Exploring a minibinder against a Phaeodactylibacter DUF4348 protein

The target is a DUF4348 domain-containing protein from Phaeodactylibacter.

Target sequence: MNRFLLLVLLAIGSISCGTDQSADTSTGKEGQARPYQEFAAFYDRFHQDSAFQMERILFPLPGLPREADSALIASGLYRWTPDTWTLQHPLNLESSNFKRELIPVSKDLIIEKLVQPEYNLQIERRFSRLEDGWYLIYYAGLNNIPRPR

Starting binder sequence: ESVIRILIKLDDYLSERPSSGSSSKGRKRLLEELKQKLKNMMKNGEPSEEDIKQVLDMLEIMFQDDPDFRDYISEFRRVLKEAQ

Structure prediction before any mutation:
Amino acid sequence: MNRFLLLVLLAIGSISCGTDQSADTSTGKEGQARPYQEFAAFYDRFHQDSAFQMERILFPLPGLPREADSALIASGLYRWTPDTWTLQHPLNLESSNFKRELIPVSKDLIIEKLVQPEYNLQIERRFSRLEDGWYLIYYAGLNNIPRPR
Amino acid sequence: ESVIRILIKLDDYLSERPSSGSSSKGRKRLLEELKQKLKNMMKNGEPSEEDIKQVLDMLEIMFQDDPDFRDYISEFRRVLKEAQ
């Protein structure tokens, strides 16, 4: 089991979850907490079940290969296909210098970055909640951290 | 002794993989650091399991979308476990 994933879920749990059966819970709070709880279950299954992983990637998948040059990055045209996809498995970040950042842009969009700042490197994934659940919608392999403009 | 011979094979494998001409500067530096750490472990003669694990876990992150490397490191971990 990925202990780092569990720790991230606890950190995100600063969203005050009411006990179940609370009728006085505001609709806004309930709506925001449920997608994140669904994301955690999706995330675990995504990395443990290869068939599920392939079903929950929107191919052709936007992103970057590892070591993309500046022209390819600027183009925005790179796409992963089922033929170029390598199945993703749990990573052990505990023994590495990569730090996982989960950035909940909205209830339906979470950006994950694995960042190694000493060497100016990152890996990025983006996940989006659609009608029938969560999907991987972007994957950039190991590249330099983009400079802000 | 047996562990050292296995680490030499890993070092050879990493040296034989061509770096692309477009490799990022940070990636090249990190890979060179990992290679140097591997060489230091081989020179010292008794590498710790924790140091070996750290190198392998970093390589898996760096090469997670390279299927040839995925297969190689899986076999490498298996051989290492049998040597211990």

Every structure and outcome here comes from computation, and none reflects a measurement of binding.

What does the swap I61T do in the binder's helix 3, where isoleucine rests against target L91, L93 and F98?

Prediction: The candidate outperforms the starting design in silico and becomes the reference, the design on which new swaps are made and against which they are judged. Threonine keeps only F98, while binder D57 settles against target S95 and S96, and binder Q64 reaches target I123. The gain may come from these neighbouring adjustments, since the lost leucine contacts hardly explain it.

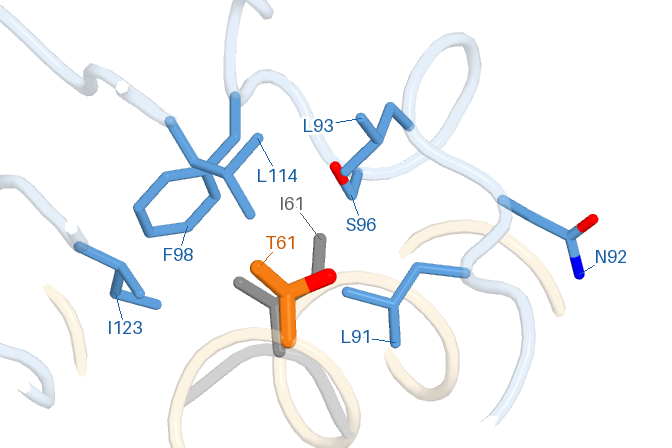
I61T, with the old side chain gray, the new one orange, and target residues including L91, L93 and F98 blue. In every panel, a dashed line is a polar contact in that particular model; the text follows the consensus of the predictions, so the two can differ.

How does the binder fare with the loop swaps Q64M and D65M? Q64 touches target I123. D65 forms a salt bridge with target R66, lies against W80 and Y139, and hydrogen-bonds to Y139 and, through its own backbone, to R66 and T86.

Prediction: It underperforms the reference by a wide margin in silico and cannot be placed reliably on the target. Losing the aspartate's charge and hydrogen bonding is a plausible cause, though the two swaps cannot be separated.

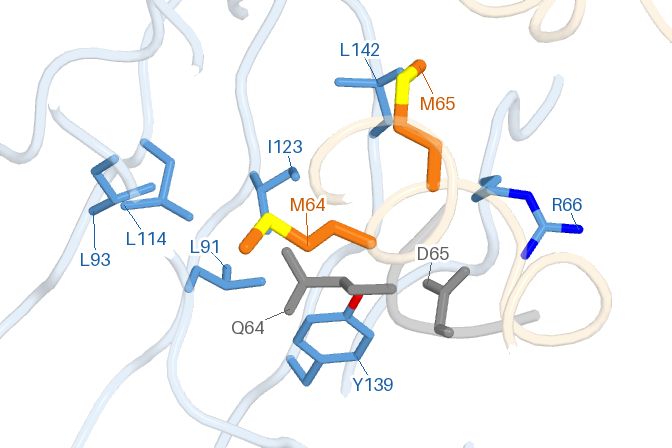
Q64M and D65M laid onto the earlier pose, near target R66, I123 and Y139.

What about R27K together with D65L? In helix 2, binder R27 pairs with the charge of target E67 and touches L142, while binder D65 sits among target R66, W80, T86 and Y139.

Prediction: Predicted binding is greatly reduced, and again no dependable bound arrangement emerges. Lysine preserves a positive charge whereas leucine removes a negative one, so suspicion falls on position 65, without proof.

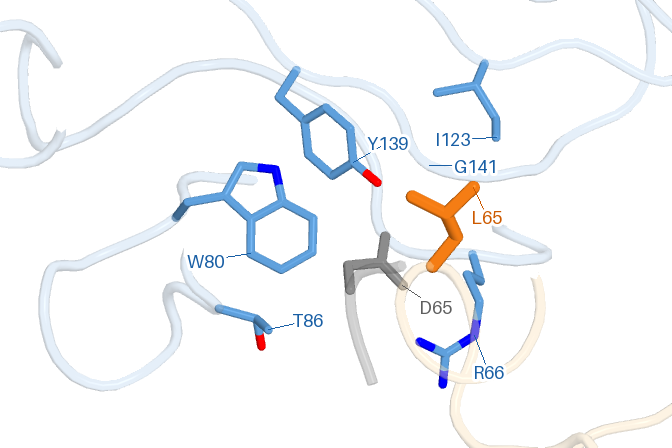
D65L laid onto the earlier pose, near target R66, W80, T86 and Y139.

Binder G26, in helix 2, only grazes target Y119 and L121. What follows from G26N?

Prediction: The candidate heavily underperforms in silico. Asparagine meets target Y119 and hydrogen-bonds to its backbone, but amid other contact changes, binder S24 loses target N144 and binder R27 loses target L142. A side chain where glycine had none may disturb the surrounding fit, even while making a bond of its own.

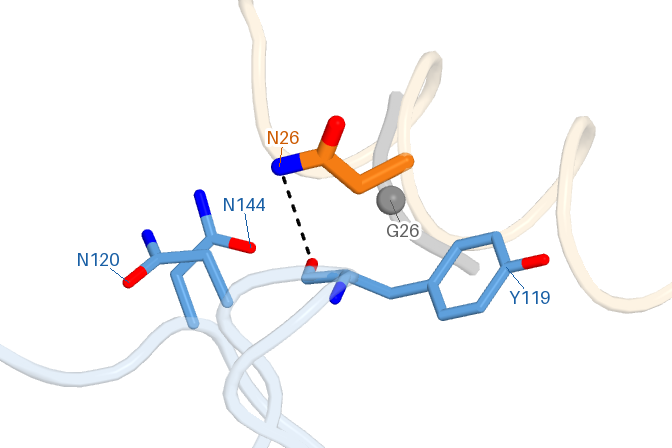
G26N with target Y119, N120 and N144.

Suppose the swaps are R27E and D65E, replacing the binder's salt-bridge partners for target E67 and R66, respectively. How do two glutamates compare?

Prediction: Predicted binding is reduced. Binder E27 pairs with target R66 but sits near the like charge of E67. Binder E65 keeps target W80, T86 and Y139, yet neither it nor binder D66 now forms a salt bridge with R66. Charge repulsion and the longer acid at 65 could each contribute.

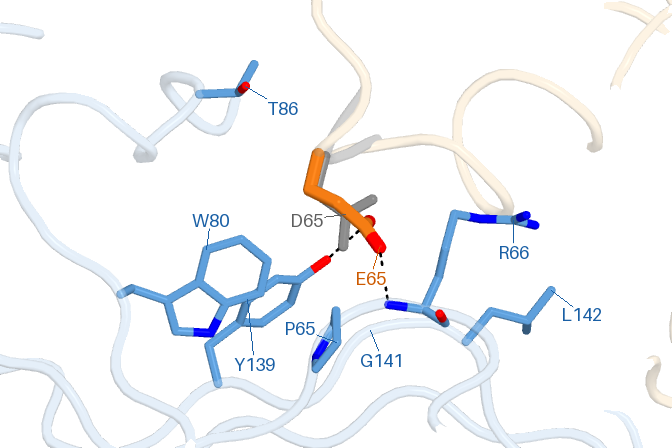
D65E with target R66, W80, T86 and Y139.

What happens with R27T alone, which replaces the binder arginine lying against target E67 and L142 with a short, neutral side chain?

Prediction: Predicted binding is improved, and R27T joins I61T in the reference. Threonine still touches target E67, without a salt bridge, and binder F63 gains contact with target R66, although a few contacts elsewhere disappear. The salt bridge appears dispensable, perhaps because holding a long, flexible arginine in place offsets the attraction.

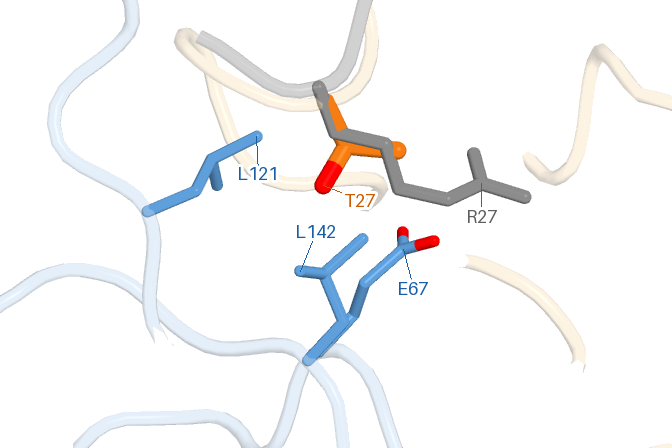
R27T with target E67, L121 and L142.

Binder T61 touches target F98, and binder P67, in helix 4, touches target T86. What comes of combining T61Y and P67E?

Prediction: In silico, the pair underperforms badly. Tyrosine spreads across target L91, N92, L93, S96, F98 and L114 and hydrogen-bonds to the L93 backbone, while glutamate stays against T86. Binder M62, however, loses target F98. The bulky ring may displace useful packing, though this candidate alone cannot assign the blame.

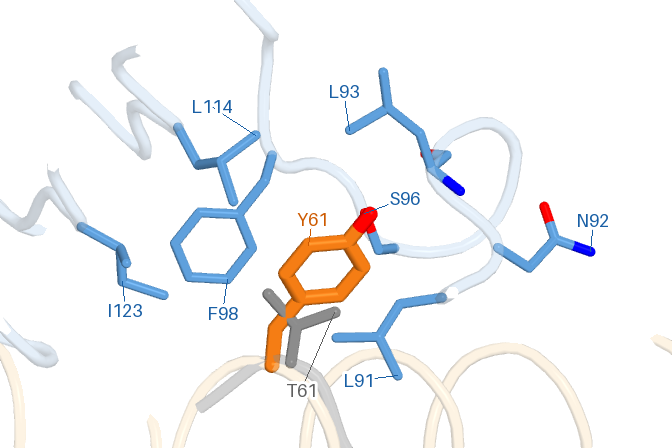
T61Y with target L91, L93, F98 and L114.

In helix 3, binder M62 nestles against target F98 and L142. How does the aromatic swap M62F fare?

Prediction: Predicted binding is sharply reduced. Phenylalanine keeps L142 and its backbone bonds to target R66, but it loses F98, and binder D65 loses target W80. A rigid ring probably cannot follow this surface as flexible methionine does.

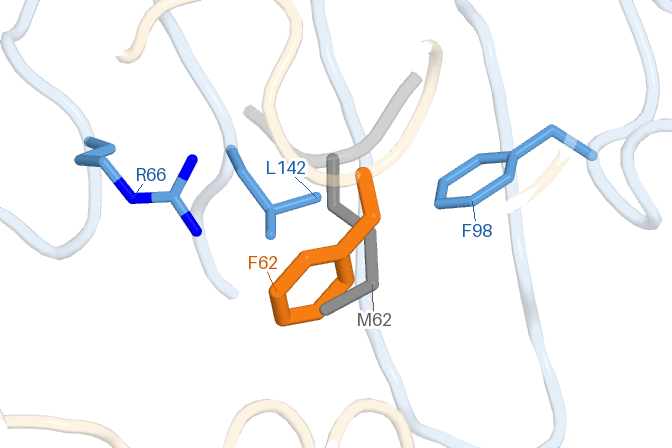
M62F with target R66, F98 and L142.

What does P67E do by itself, replacing the binder proline beside target T86?

Prediction: Predicted binding is essentially unchanged, and the reference keeps proline. Glutamate maintains the contact and adds a hydrogen bond to T86 through its backbone. This tolerance points to T61Y as the likely source of the earlier pair's large loss.

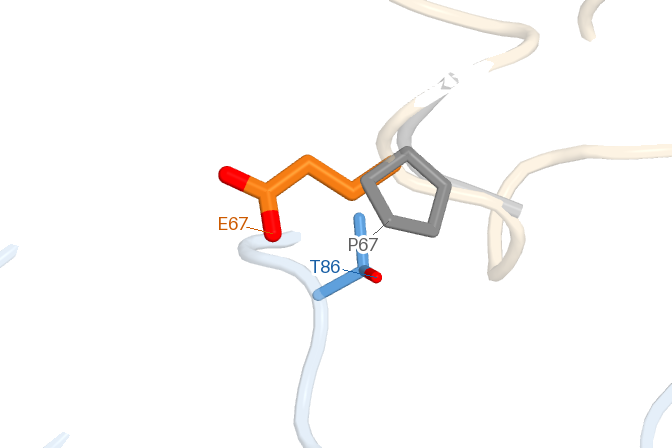
P67E with target T86.

The binder's loop residue D66 leans on target R66 and forms a salt bridge with it. What is the effect of lengthening it by one carbon with D66E?

Prediction: The candidate underperforms in silico. Glutamate makes the same kinds of contact with R66, so these do not explain the drop. Possibly the shorter aspartate holds the charge in a better position.

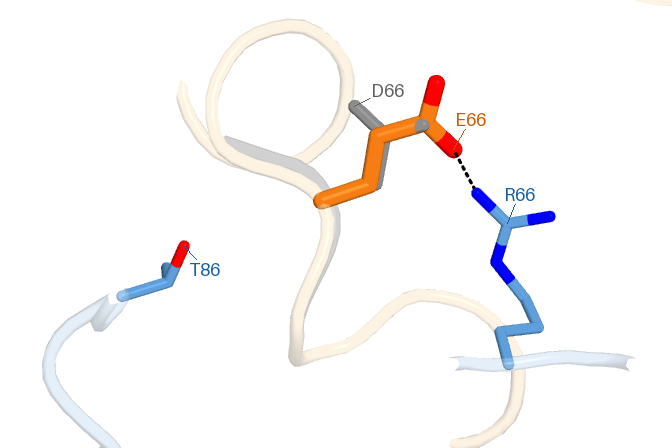
D66E with target R66 and T86.

How do M58T and T61V work together in helix 3? Binder M58 lies against target S96 and N97, and binder T61 against target F98.

Prediction: This candidate outperforms the reference in silico, and both swaps are carried forward. Binder T58 hydrogen-bonds to the side chain and backbone of target N97 and touches F98, which valine also contacts. Binder L30 reaches F98 as well. A hydroxyl for the polar asparagine and a nonpolar group for the aromatic ring both seem well matched, but neither swap can take sole credit.

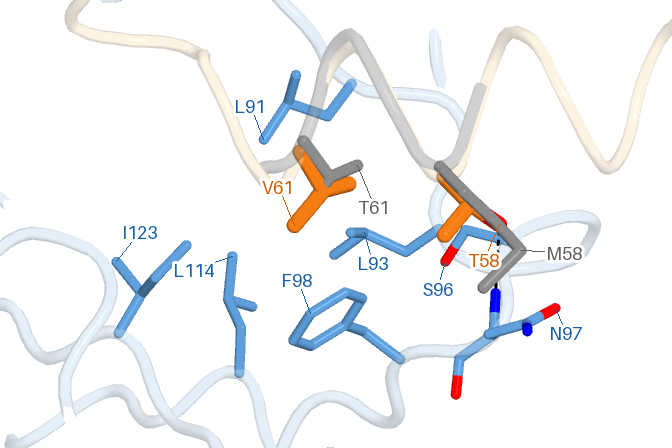
M58T and T61V with target S96, N97 and F98.

Binder L34, in helix 2, only brushes target N97, while binder K53, in helix 3, touches and hydrogen-bonds to target S95. Where do L34M and K53I lead?

Prediction: Predicted binding is reduced. Methionine stays marginal to N97, and isoleucine scarcely reaches S95. Binder E33 also loses packing against target Y119, as binder D66 does against target R66. These scattered losses may add up, and either swap could be responsible.

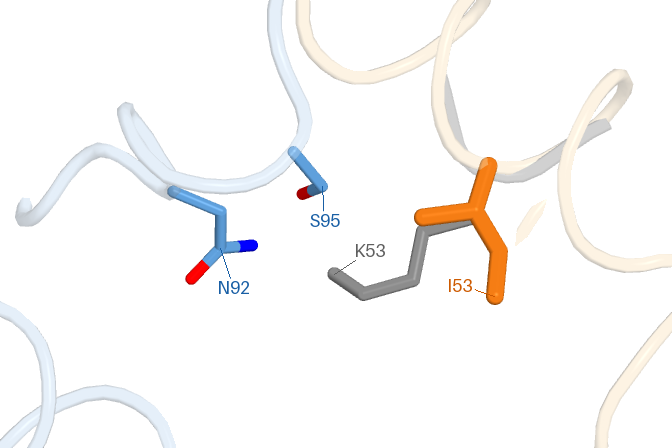
K53I with target N92 and S95.

What if R29Y is paired with V61I? Binder R29, in helix 2, rests on target Y119, and binder V61 on target F98.

Prediction: The candidate performs about level with the reference in silico and is not kept. Tyrosine holds on to Y119, and isoleucine adds target L91 and L93 to its F98 contact. Unless the swaps offset each other, reaching those leucines seems to offer little.

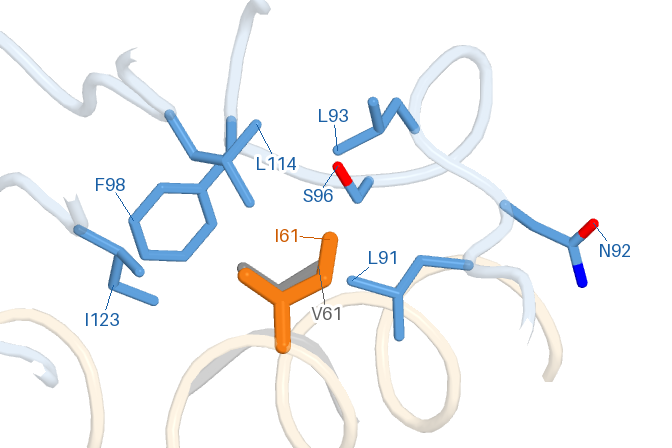
V61I with target L91, L93 and F98.

In helix 3, binder D57 hydrogen-bonds to target N92 and S95 and touches S96. What happens when D57N removes its charge?

Prediction: Predicted binding is about the same, so aspartate stays. Asparagine bonds to the backbone of target N92 and remains against S96, while binder Q54 picks up contact with target S95. This uncharged, polar patch apparently accepts either an acid or an amide.

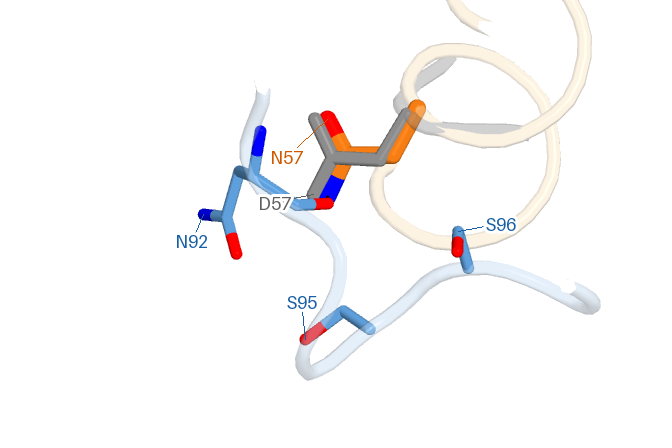
D57N with target N92, S95 and S96.

And the charge reversal K39E, at a position in the binder's helix 2 with no consistent target contact?

Prediction: There is no clear change in silico, and the swap is left behind. Glutamate finds no lasting partner either, probably because it lies too far from the target. Binder R70 loses its hydrogen bond to target H89 at no evident cost.

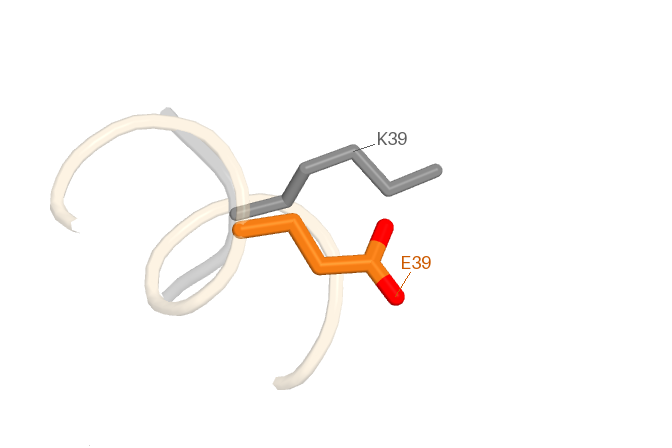
K39E, with no target residue close enough to draw.

Binder L30, in helix 2, sits against target F98, Y119 and L121. How does the smaller, more polar side chain of L30T compare?

Prediction: Predicted binding is roughly unchanged, and the reference retains leucine. Threonine only skims target N97, Q116, Y119 and L121, while binder V61 gains target L91. The packing at position 30 may matter less than it appears to, or be compensated elsewhere.

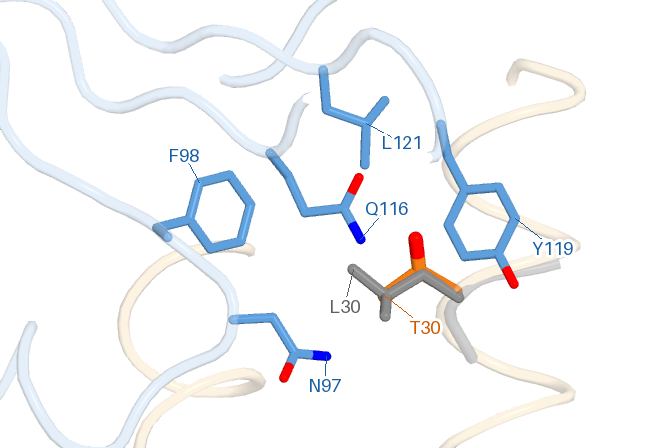
L30T with target N97, F98, Q116, Y119 and L121.

What does M62Q do, putting an amide of similar length where the binder's methionine meets target F98 and L142?

Prediction: The candidate underperforms severely in silico. Glutamine makes no stable contact, the binder shifts on the target, and hydrogen bonds to target E67 and S95 are lost. Taken with M62F, this suggests that the site needs both nonpolar character and a suitable shape.

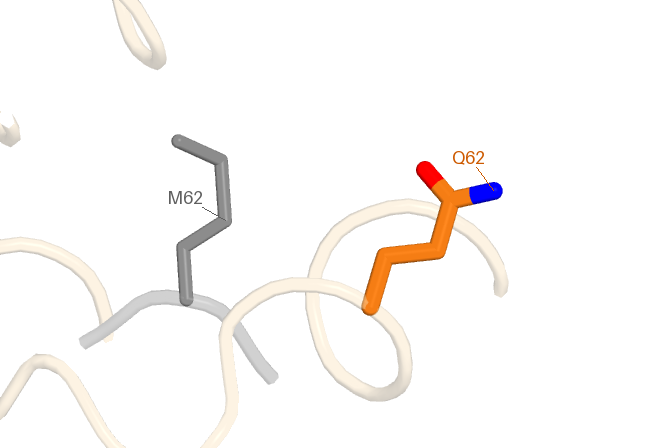
M62Q, with the old binder laid onto the new pose and no target residue close enough to draw.

What comes of K53Y, which replaces the binder lysine hydrogen-bonded to target S95?

Prediction: Predicted binding is effectively unchanged, and the swap is not adopted. Tyrosine makes only glancing contact with S95, and binder D57 loses its bond to target N92. The lysine's hydrogen bond thus seems optional, so its loss alone is unlikely to explain the result for L34M with K53I.

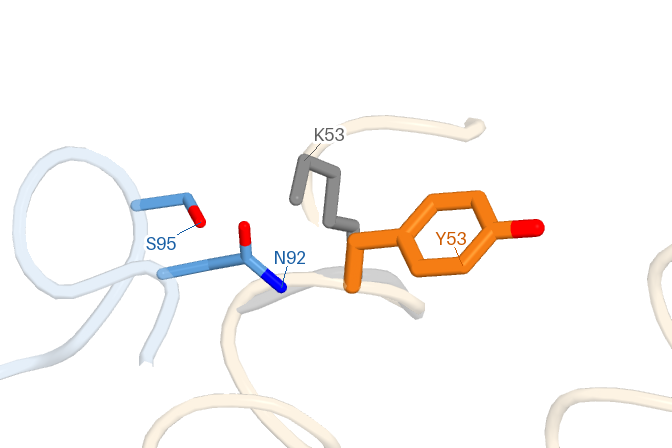
K53Y with target N92 and S95.

The best design overall carries R27T, M58T and I61V, the last reached by way of threonine. Its predicted binding is greatly improved over the start, and its interface is modelled with confidence.

Final binder sequence: ESVIRILIKLDDYLSERPSSGSSSKGTKRLLEELKQKLKNMMKNGEPSEEDIKQVLDTLEVMFQDDPDFRDYISEFRRVLKEAQ

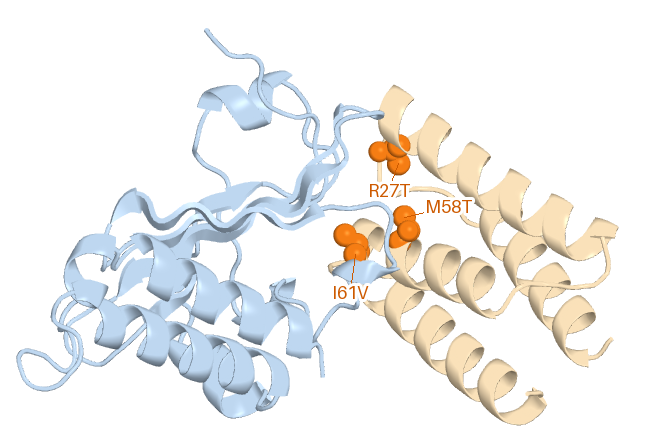
The final complex, with the target pale blue, the binder pale orange, and side chains that differ from the start as orange spheres.

What, then, does this target want from a binder? At target F98 and L142, the predictions favor a flexible, nonpolar methionine at binder position 62. Beside it they favor the combination of valine at 61, against F98, and threonine at 58, hydrogen-bonded to target N97. Around target R66 they favor aspartates at binder positions 65 and 66, with D65 also engaging target W80, T86 and Y139. Every candidate lacking D65 fares worse, although each carries a second swap. Facing target E67, threonine is preferred to arginine at binder position 27, with glycine kept at 26.

The predictions argue against phenylalanine or glutamine at binder position 62, asparagine at 26, a longer acid at 66, and probably a bulky ring at 61. Positions 30, 39, 53, 57 and 67 each tolerate the single swap tried there. Additional contacts alone do not reliably improve predicted binding, and the favored designs preserve the fit around target F98 and the short acids beside target R66.